# Substitutions in an antibody Fv against an antibiotic biosynthesis monooxygenase

The target, an antibiotic biosynthesis monooxygenase from Pseudomonadota: MLYMVFSGTIKDGKTEEFYRDIAAVSQKLTLQHDKAVVYQWHRDEENENRFFLNEQWESVEDLHAHFETLYKAFGPAKPTERLPSKILDYLDEARVNFYQTVG

The starting Fv: VH: EVQLVQSGAEVKKPGASVKVSCKASGYTFLQLDIHWVRQAPGQGLEWIGGIIIIPGKIKYRQKFQGRVTMTADTSTSTVYMELSSLRSEDTAVYYCARERYTEDFLYPNSGLAVWGQGTLVTVSS VL: DVQVTQSPSSLSASVGDRVTITCRSSQSLRYDDGRNYLSWYLHKPGKAPQLLIYEASKRQSGVPDRFSGSGSGTDFTLTISSLQPEDFATYYCMQSLSDPSTFGQGTKVEIK

Predicted structure:
Amino acid sequence: MLYMVFSGTIKDGKTEEFYRDIAAVSQKLTLQHDKAVVYQWHRDEENENRFFLNEQWESVEDLHAHFETLYKAFGPAKPTERLPSKILDYLDEARVNFYQTVG
Amino acid sequence: EVQLVQSGAEVKKPGASVKVSCKASGYTFLQLDIHWVRQAPGQGLEWIGGIIIIPGKIKYRQKFQGRVTMTADTSTSTVYMELSSLRSEDTAVYYCARERYTEDFLYPNSGLAVWGQGTLVTVSS
Amino acid sequence: DVQVTQSPSSLSASVGDRVTITCRSSQSLRYDDGRNYLSWYLHKPGKAPQLLIYEASKRQSGVPDRFSGSGSGTDFTLTISSLQPEDFATYYCMQSLSDPSTFGQGTKVEIK
């Protein structure tokens, strides 16, 4: 079981567009095509340009398939990057963290 | 602390293949960006290729394209590099290395902070 | 491929000397995030390379403060402010912005 969070800061003036064209689209496609256990975007209540995506996957293989879904929907990553350029171009900061359950 | 431990030295004949293992210890295996670098006798460092465990992206230097294969076994936290059709000029010390641990795992490699001990591969008739 | 070229190829110095090594890239190494993807390594025979400087100017944890990096875009410098006996080694720059990642040819720092 993989526990991961994608979080970041949306560029000034791009918040509505990001949630409409990236978050909502990826949410729909992921639930249709991928084996996500948890896949839910969240918006910070005090800082609307901050988000996190809570993800839970049973296997690395399922997560790899999810990246293929993202590439098909949003185009390729640059050679040195892991996420589609279309997604990253909205962001001033982007992070992925993996977690272990605590007790 | 993360450590990289490589398999032992190998002696091969021209035309053979070699498979070098690189076992990572630590909780961050899935965030790893593992690179392979070699140094032939009297030569500088040469980047061979890399594997980004998430999303599973693999890159090779063009001169090795078709001769090198990189794989990962997430259950054992081990990355493998296999080099085929060996030639005498492939005699070198082979290192695995990972980039600095950072939450910026989505961005380009910022530096190779952790290195394996090296694996000498000797190709001789 | 992006080429990185070091200068000098070798030098002789004494303990206590200030040493500078330059690295020139055939293309800018500054990314859209404002960072320069150039790193510096120390390498001694029989040992694995050691990261000294990342992102052109940031010192890796555990690296003595006599090591510093500077530069942006295409021109970069590693400086050793006061050379110590353990600093006699070969130094490499590496660019990691553009695939394939490429090393400079190395600079051997020898005891005078």

The site spans a helical face carrying Val60, His64 and Phe67, a loop from Lys78 to Leu83, and a strand carrying Arg95, Val96 and Phe98. Antibody residues are marked HC (heavy chain) or LC (light chain) and numbered sequentially along each chain; unmarked residues are the target's. Every structure and binding effect described here is computed rather than measured.

## CDR-H3 along the target's loop and strand

What does HC glutamate 99 to aspartate do? Predicted affinity falls, so the starting design stays. HC Glu99 forms a salt bridge with Arg82, whereas aspartate makes no lasting contact. The charge is the same, but the side chain is probably too short.

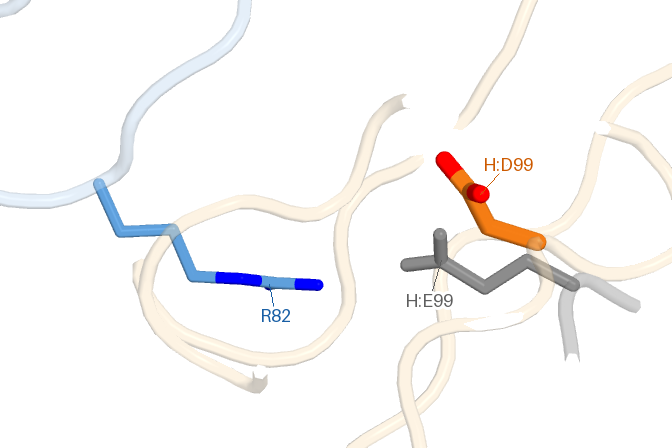
HC glutamate 99 to aspartate beside Arg82, with the old side chain gray, the new one orange and the target blue. Each close-up shows one of several predicted models, with close polar atoms joined by dashes; the text goes by what most predictions agree on, which may be fewer bonds.

How does HC proline 108 to phenylalanine fare? It ranks far higher and becomes the best design so far. Proline touches only Thr80; phenylalanine lies along Pro79, Thr80, Glu81 and Arg82 and adds a hydrogen bond between its backbone and that of Thr80. HC Asp104 also gains a backbone bond to Val96. The broader fit appears to outweigh losses that include the HC Glu99 salt bridge.

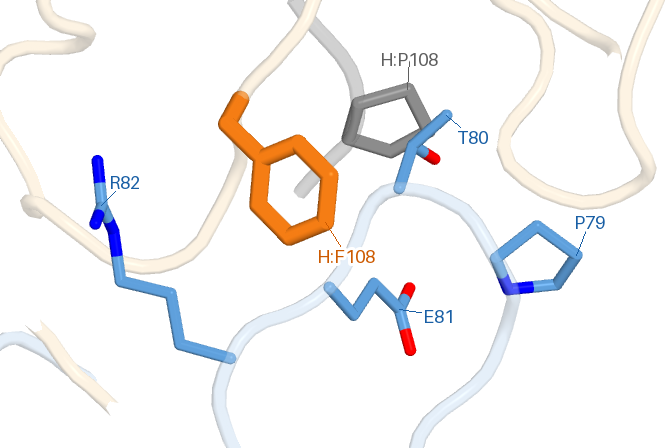
HC proline 108 to phenylalanine by Pro79, Thr80, Glu81 and Arg82, with the old binder laid onto the new pose.

What about HC glutamate 103 to aspartate? The design ranks lower and is set aside. A backbone hydrogen bond to Arg95 gives way to a salt bridge, but HC Asp104 loses its bond to Val96, and both it and HC Leu106 lose contact with Arg95. The cost may lie with these neighbours.

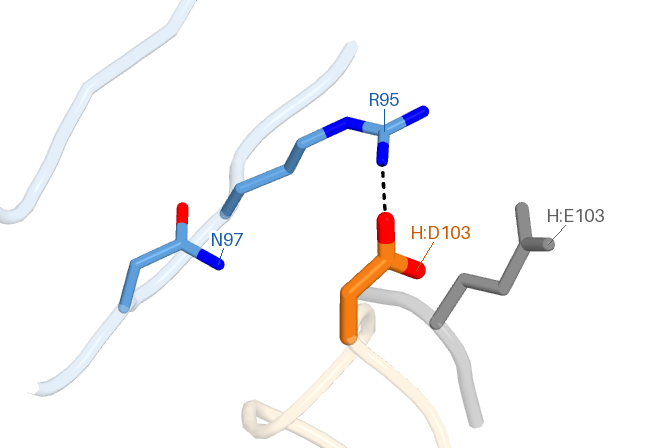
HC glutamate 103 to aspartate near Arg95 and Asn97.

## The HC loops around Phe67, Glu81 and Phe98

What follows from HC proline 55 to tyrosine? Predicted affinity is far lower, and proline stays. It sits against Phe67, Tyr71 and Arg82, where a large, rigid ring may not fit. The tyrosine design cannot be placed reliably on the target, so no contacts confirm this.

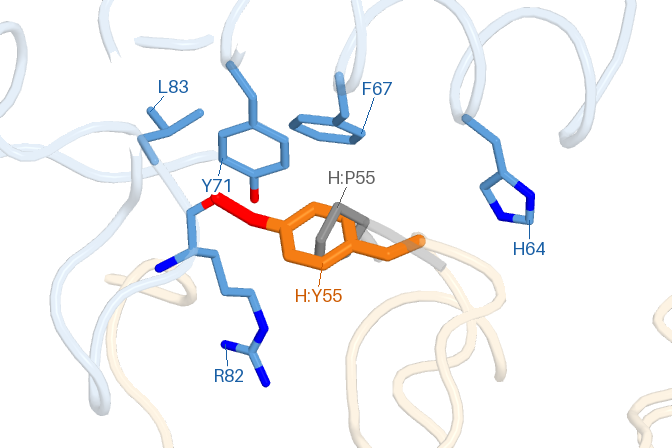
HC proline 55 to tyrosine among His64, Phe67, Tyr71, Arg82 and Leu83.

How does HC phenylalanine 108 to glycine compare? It ranks far worse, so phenylalanine is kept. Glycine preserves the backbone bond to Thr80 but gives up the packing from Pro79 to Arg82, and LC Tyr31 and LC Tyr37 lose contacts with that loop. This suggests that the ring supplies much of the position's value.

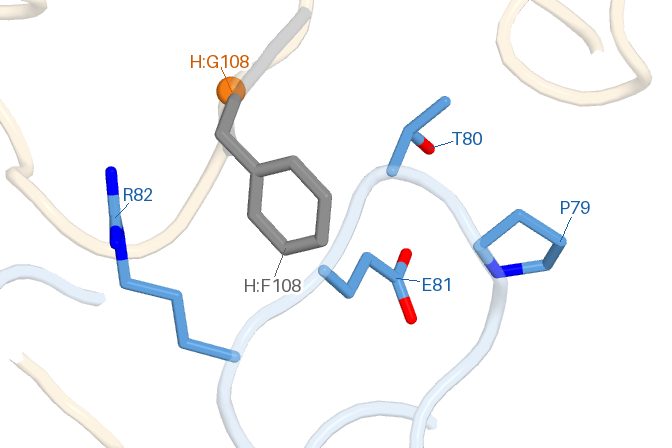
HC phenylalanine 108 to glycine by Pro79, Thr80, Glu81 and Arg82.

What happens with HC glutamine 31 to lysine plus HC tyrosine 107 to histidine? Predicted affinity rises, and both are carried forward. HC Lys31 rests on Phe98, where glutamine has no stable contact at this stage. HC His107 keeps tyrosine's contact with Glu81 and backbone bond to Arg82, and adds a hydrogen bond to Glu81. Either substitution could be responsible.

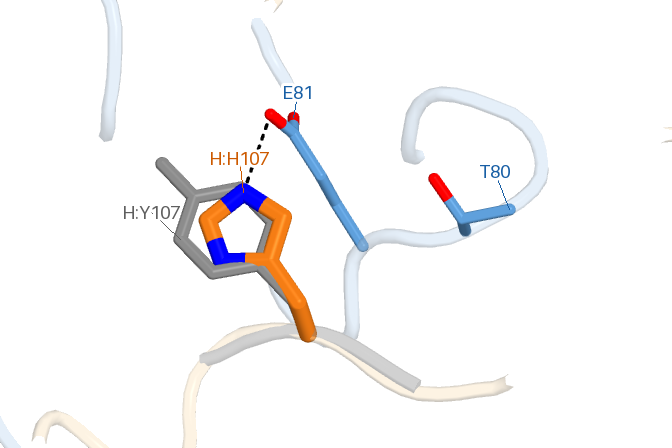
HC tyrosine 107 to histidine next to Thr80 and Glu81.

What comes of HC proline 55 to leucine? Predicted affinity is higher, making this the best design so far. Leucine keeps the Phe67 contact and loses Tyr71. HC Ile54 sheds some contacts, while HC Thr28 reaches Phe98, HC Leu30 meets Val60 and HC Lys31 bonds to the Val96 backbone. Leucine, smaller and more adaptable than tyrosine, may let both loops settle differently.

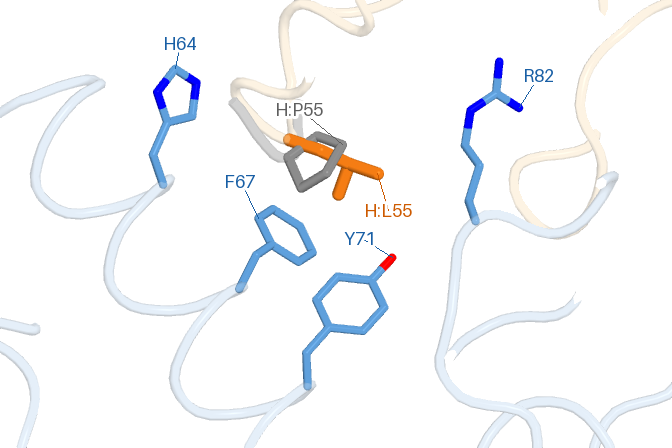
HC proline 55 to leucine among His64, Phe67, Tyr71 and Arg82.

## CDR-H3 between Arg82 and Arg95

How do HC glutamate 99 to tryptophan and HC leucine 106 to serine fare together? The design ranks worse, and neither is kept. HC Glu99 has by now regained its salt bridge with Arg82, which tryptophan only grazes. Serine touches Glu81 but lacks leucine's backbone bond to Arg82 and its packing against Leu88, Leu91, Glu93 and Ala94. Losing the charge pair is a plausible cause, though the two effects are not separated.

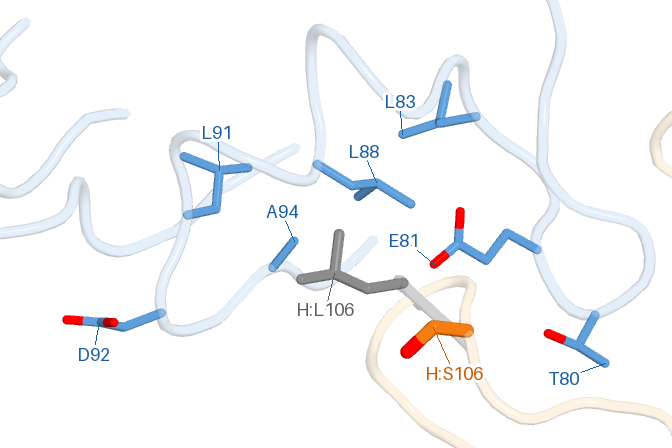
HC leucine 106 to serine with Thr80, Glu81, Leu83, Leu88, Leu91, Asp92 and Ala94.

And HC leucine 106 to glycine alone? Predicted affinity is about the same, and leucine stays. The side-chain packing disappears while the backbone bond to Arg82 survives, suggesting that the backbone matters more here.

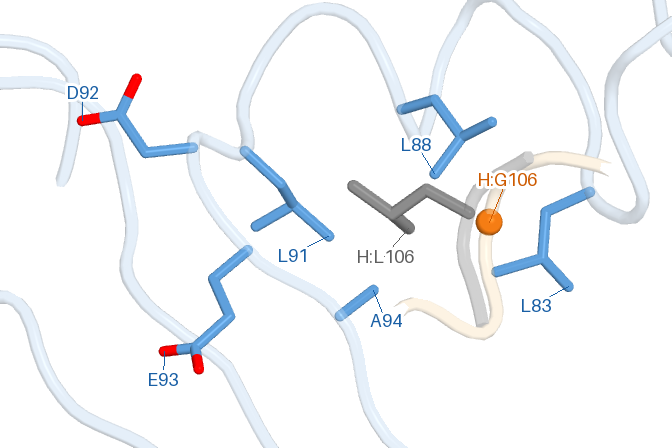
HC leucine 106 to glycine with Leu83, Leu88, Leu91, Asp92, Glu93 and Ala94.

What does HC glutamate 103 to aspartate do in this newer background? It ranks about level and is not adopted. Both acids lie against Arg95 and form a salt bridge with it. This time the neighbours lose nothing, which may explain why the earlier penalty is absent.

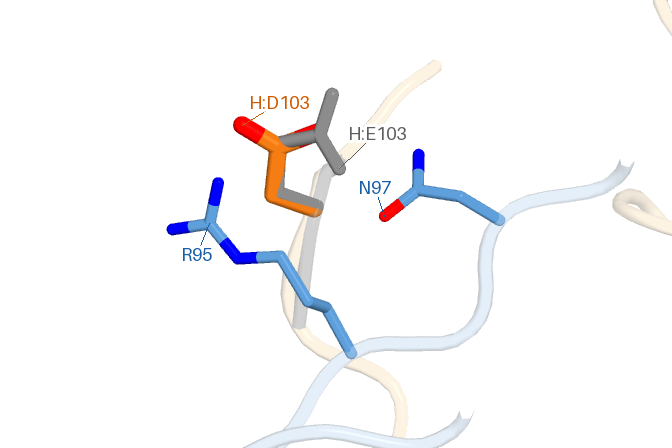
HC glutamate 103 to aspartate beside Arg95 and Asn97.

## CDR-H2 between helix and strand

What is the effect of HC isoleucine 54 to serine? Predicted affinity falls sharply, so isoleucine remains. Both bond to His64 through the backbone, but only isoleucine nestles against Phe67, Val96 and Phe98. Small, polar serine probably leaves this hydrophobic patch poorly covered. HC Thr28, HC Lys31 and HC Thr74 also lose contacts.

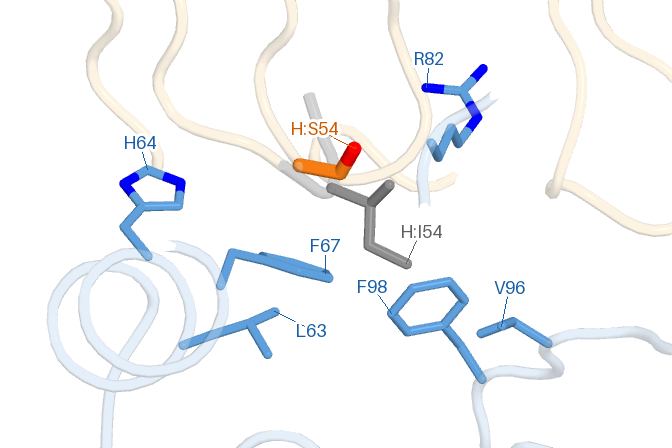
HC isoleucine 54 to serine among Leu63, His64, Phe67, Arg82, Val96 and Phe98.

## HC and LC loops across the site

What about HC serine 110 to glycine? The rank hardly moves, and serine stays. Neither residue holds a target contact, and a new hydrogen bond from LC Tyr31 to Thr80 brings no evident benefit.

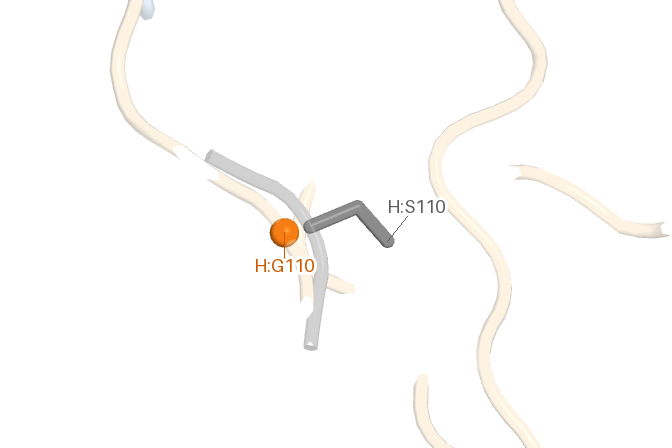
HC serine 110 to glycine, with no target residue close enough to draw.

How does HC glutamate 103 to aspartate do alongside LC leucine 97 to tyrosine? Predicted affinity is essentially unchanged, and neither is carried forward. Aspartate keeps the pairing with Arg95, and tyrosine touches Thr80 as leucine does.

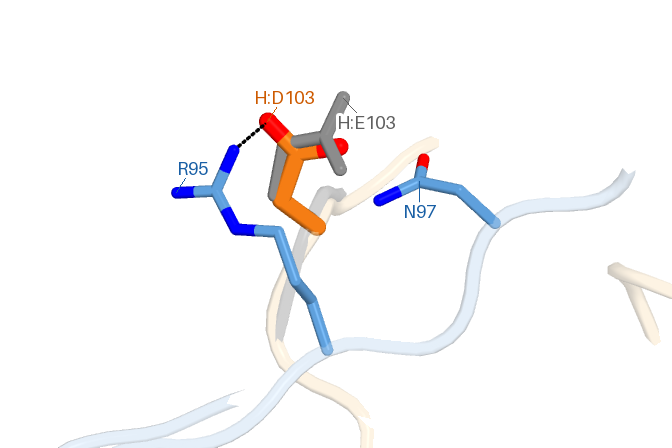
HC glutamate 103 to aspartate with Arg95 and Asn97.

What happens with HC isoleucine 58 to threonine? The design ranks about the same, leaving isoleucine in place. Neither residue engages the target steadily, so the added polarity probably matters little.

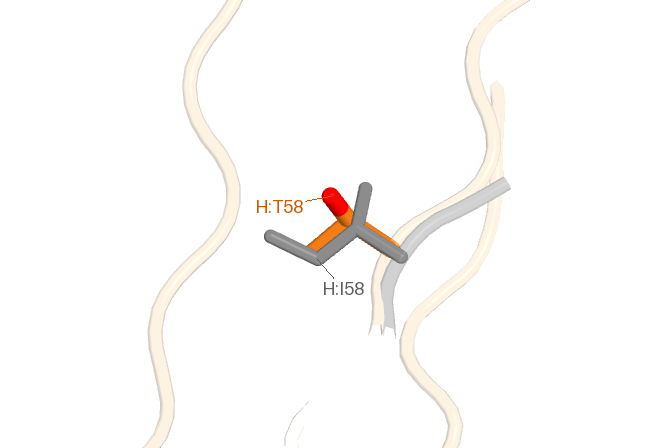
HC isoleucine 58 to threonine, with no target residue near enough to show.

Where does LC aspartate 99 to glutamate rank? It is roughly level with the best design so far and is not kept. Neither acid finds a lasting partner on the target, although LC Tyr31 again gains a bond to Thr80.

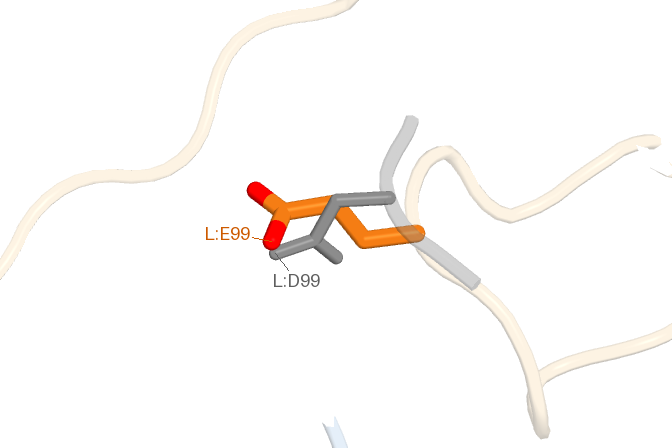
LC aspartate 99 to glutamate, with no target residue in drawing range.

What does HC histidine 107 to arginine do? Predicted affinity holds about steady, and histidine stays. Arginine loses the packing against Glu81 and forms no salt bridge with it, but keeps the backbone bond to Arg82, which may be enough.

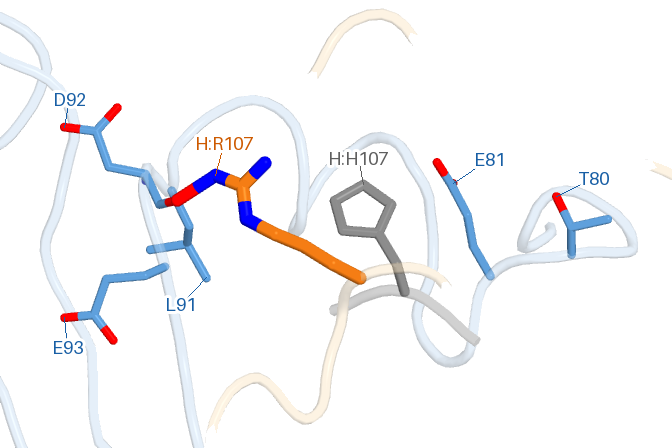
HC histidine 107 to arginine near Thr80, Glu81, Leu91, Asp92 and Glu93.

What comes of HC leucine 30 to serine with HC histidine 107 to leucine? The design ranks far lower, and both are dropped. Beforehand, HC Leu30 covers the hydrophobic Leu2, Val60 and Phe98, while HC His107 meets the charged Glu81 and Arg82. Each substitution plausibly mismatches its surroundings, but the design has no dependable modelled placement, and neither can be singled out.

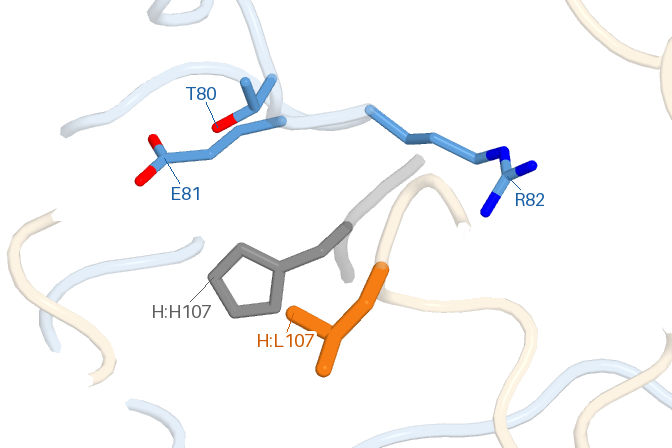
HC histidine 107 to leucine by Thr80, Glu81 and Arg82, with the variant laid onto the earlier design's pose.

## The whole interface

The best design overall ranks far higher than the start. It carries four HC substitutions: glutamine 31 to lysine, proline 55 to leucine, tyrosine 107 to histidine and proline 108 to phenylalanine.

Its sequence: VH: EVQLVQSGAEVKKPGASVKVSCKASGYTFLKLDIHWVRQAPGQGLEWIGGIIIILGKIKYRQKFQGRVTMTADTSTSTVYMELSSLRSEDTAVYYCARERYTEDFLHFNSGLAVWGQGTLVTVSS VL: DVQVTQSPSSLSASVGDRVTITCRSSQSLRYDDGRNYLSWYLHKPGKAPQLLIYEASKRQSGVPDRFSGSGSGTDFTLTISSLQPEDFATYYCMQSLSDPSTFGQGTKVEIK

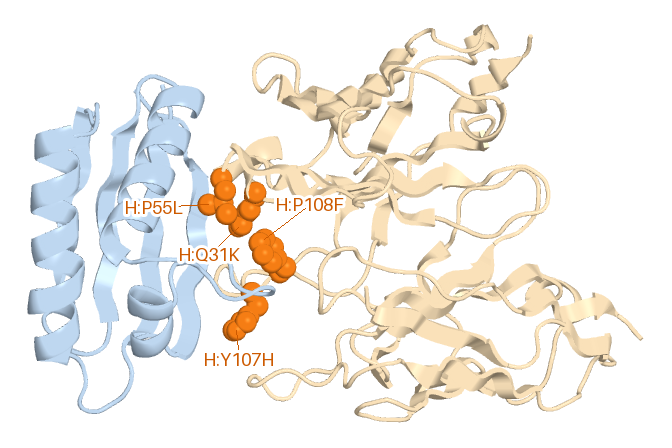
The final complex, with the target pale blue, the binder pale orange and side chains that differ from the start as orange spheres.

The predictions favor two hydrophobic anchors: an aromatic ring at HC 108 along Thr80 to Arg82, and a branched aliphatic side chain at HC 54 against Phe67, Val96 and Phe98. They prefer leucine at HC 55 and, as a pair, HC Lys31 and HC His107. An acid long enough to reach Arg82 appears to suit HC 99, and HC Leu30 is probably worth keeping, though it is never varied alone.

In the best design, HC 103 accepts either acid opposite Arg95, while HC 106 tolerates glycine and HC 107 arginine, each retaining its backbone bond to Arg82. The substitutions at HC 58, HC 110 and LC 99, which lack target contacts, offer no predicted gain.

The predictions argue against stripping either anchor, placing tyrosine at HC 55 or shortening HC Glu99. They also disfavor HC Trp99 combined with HC Ser106, and HC Ser30 combined with HC Leu107.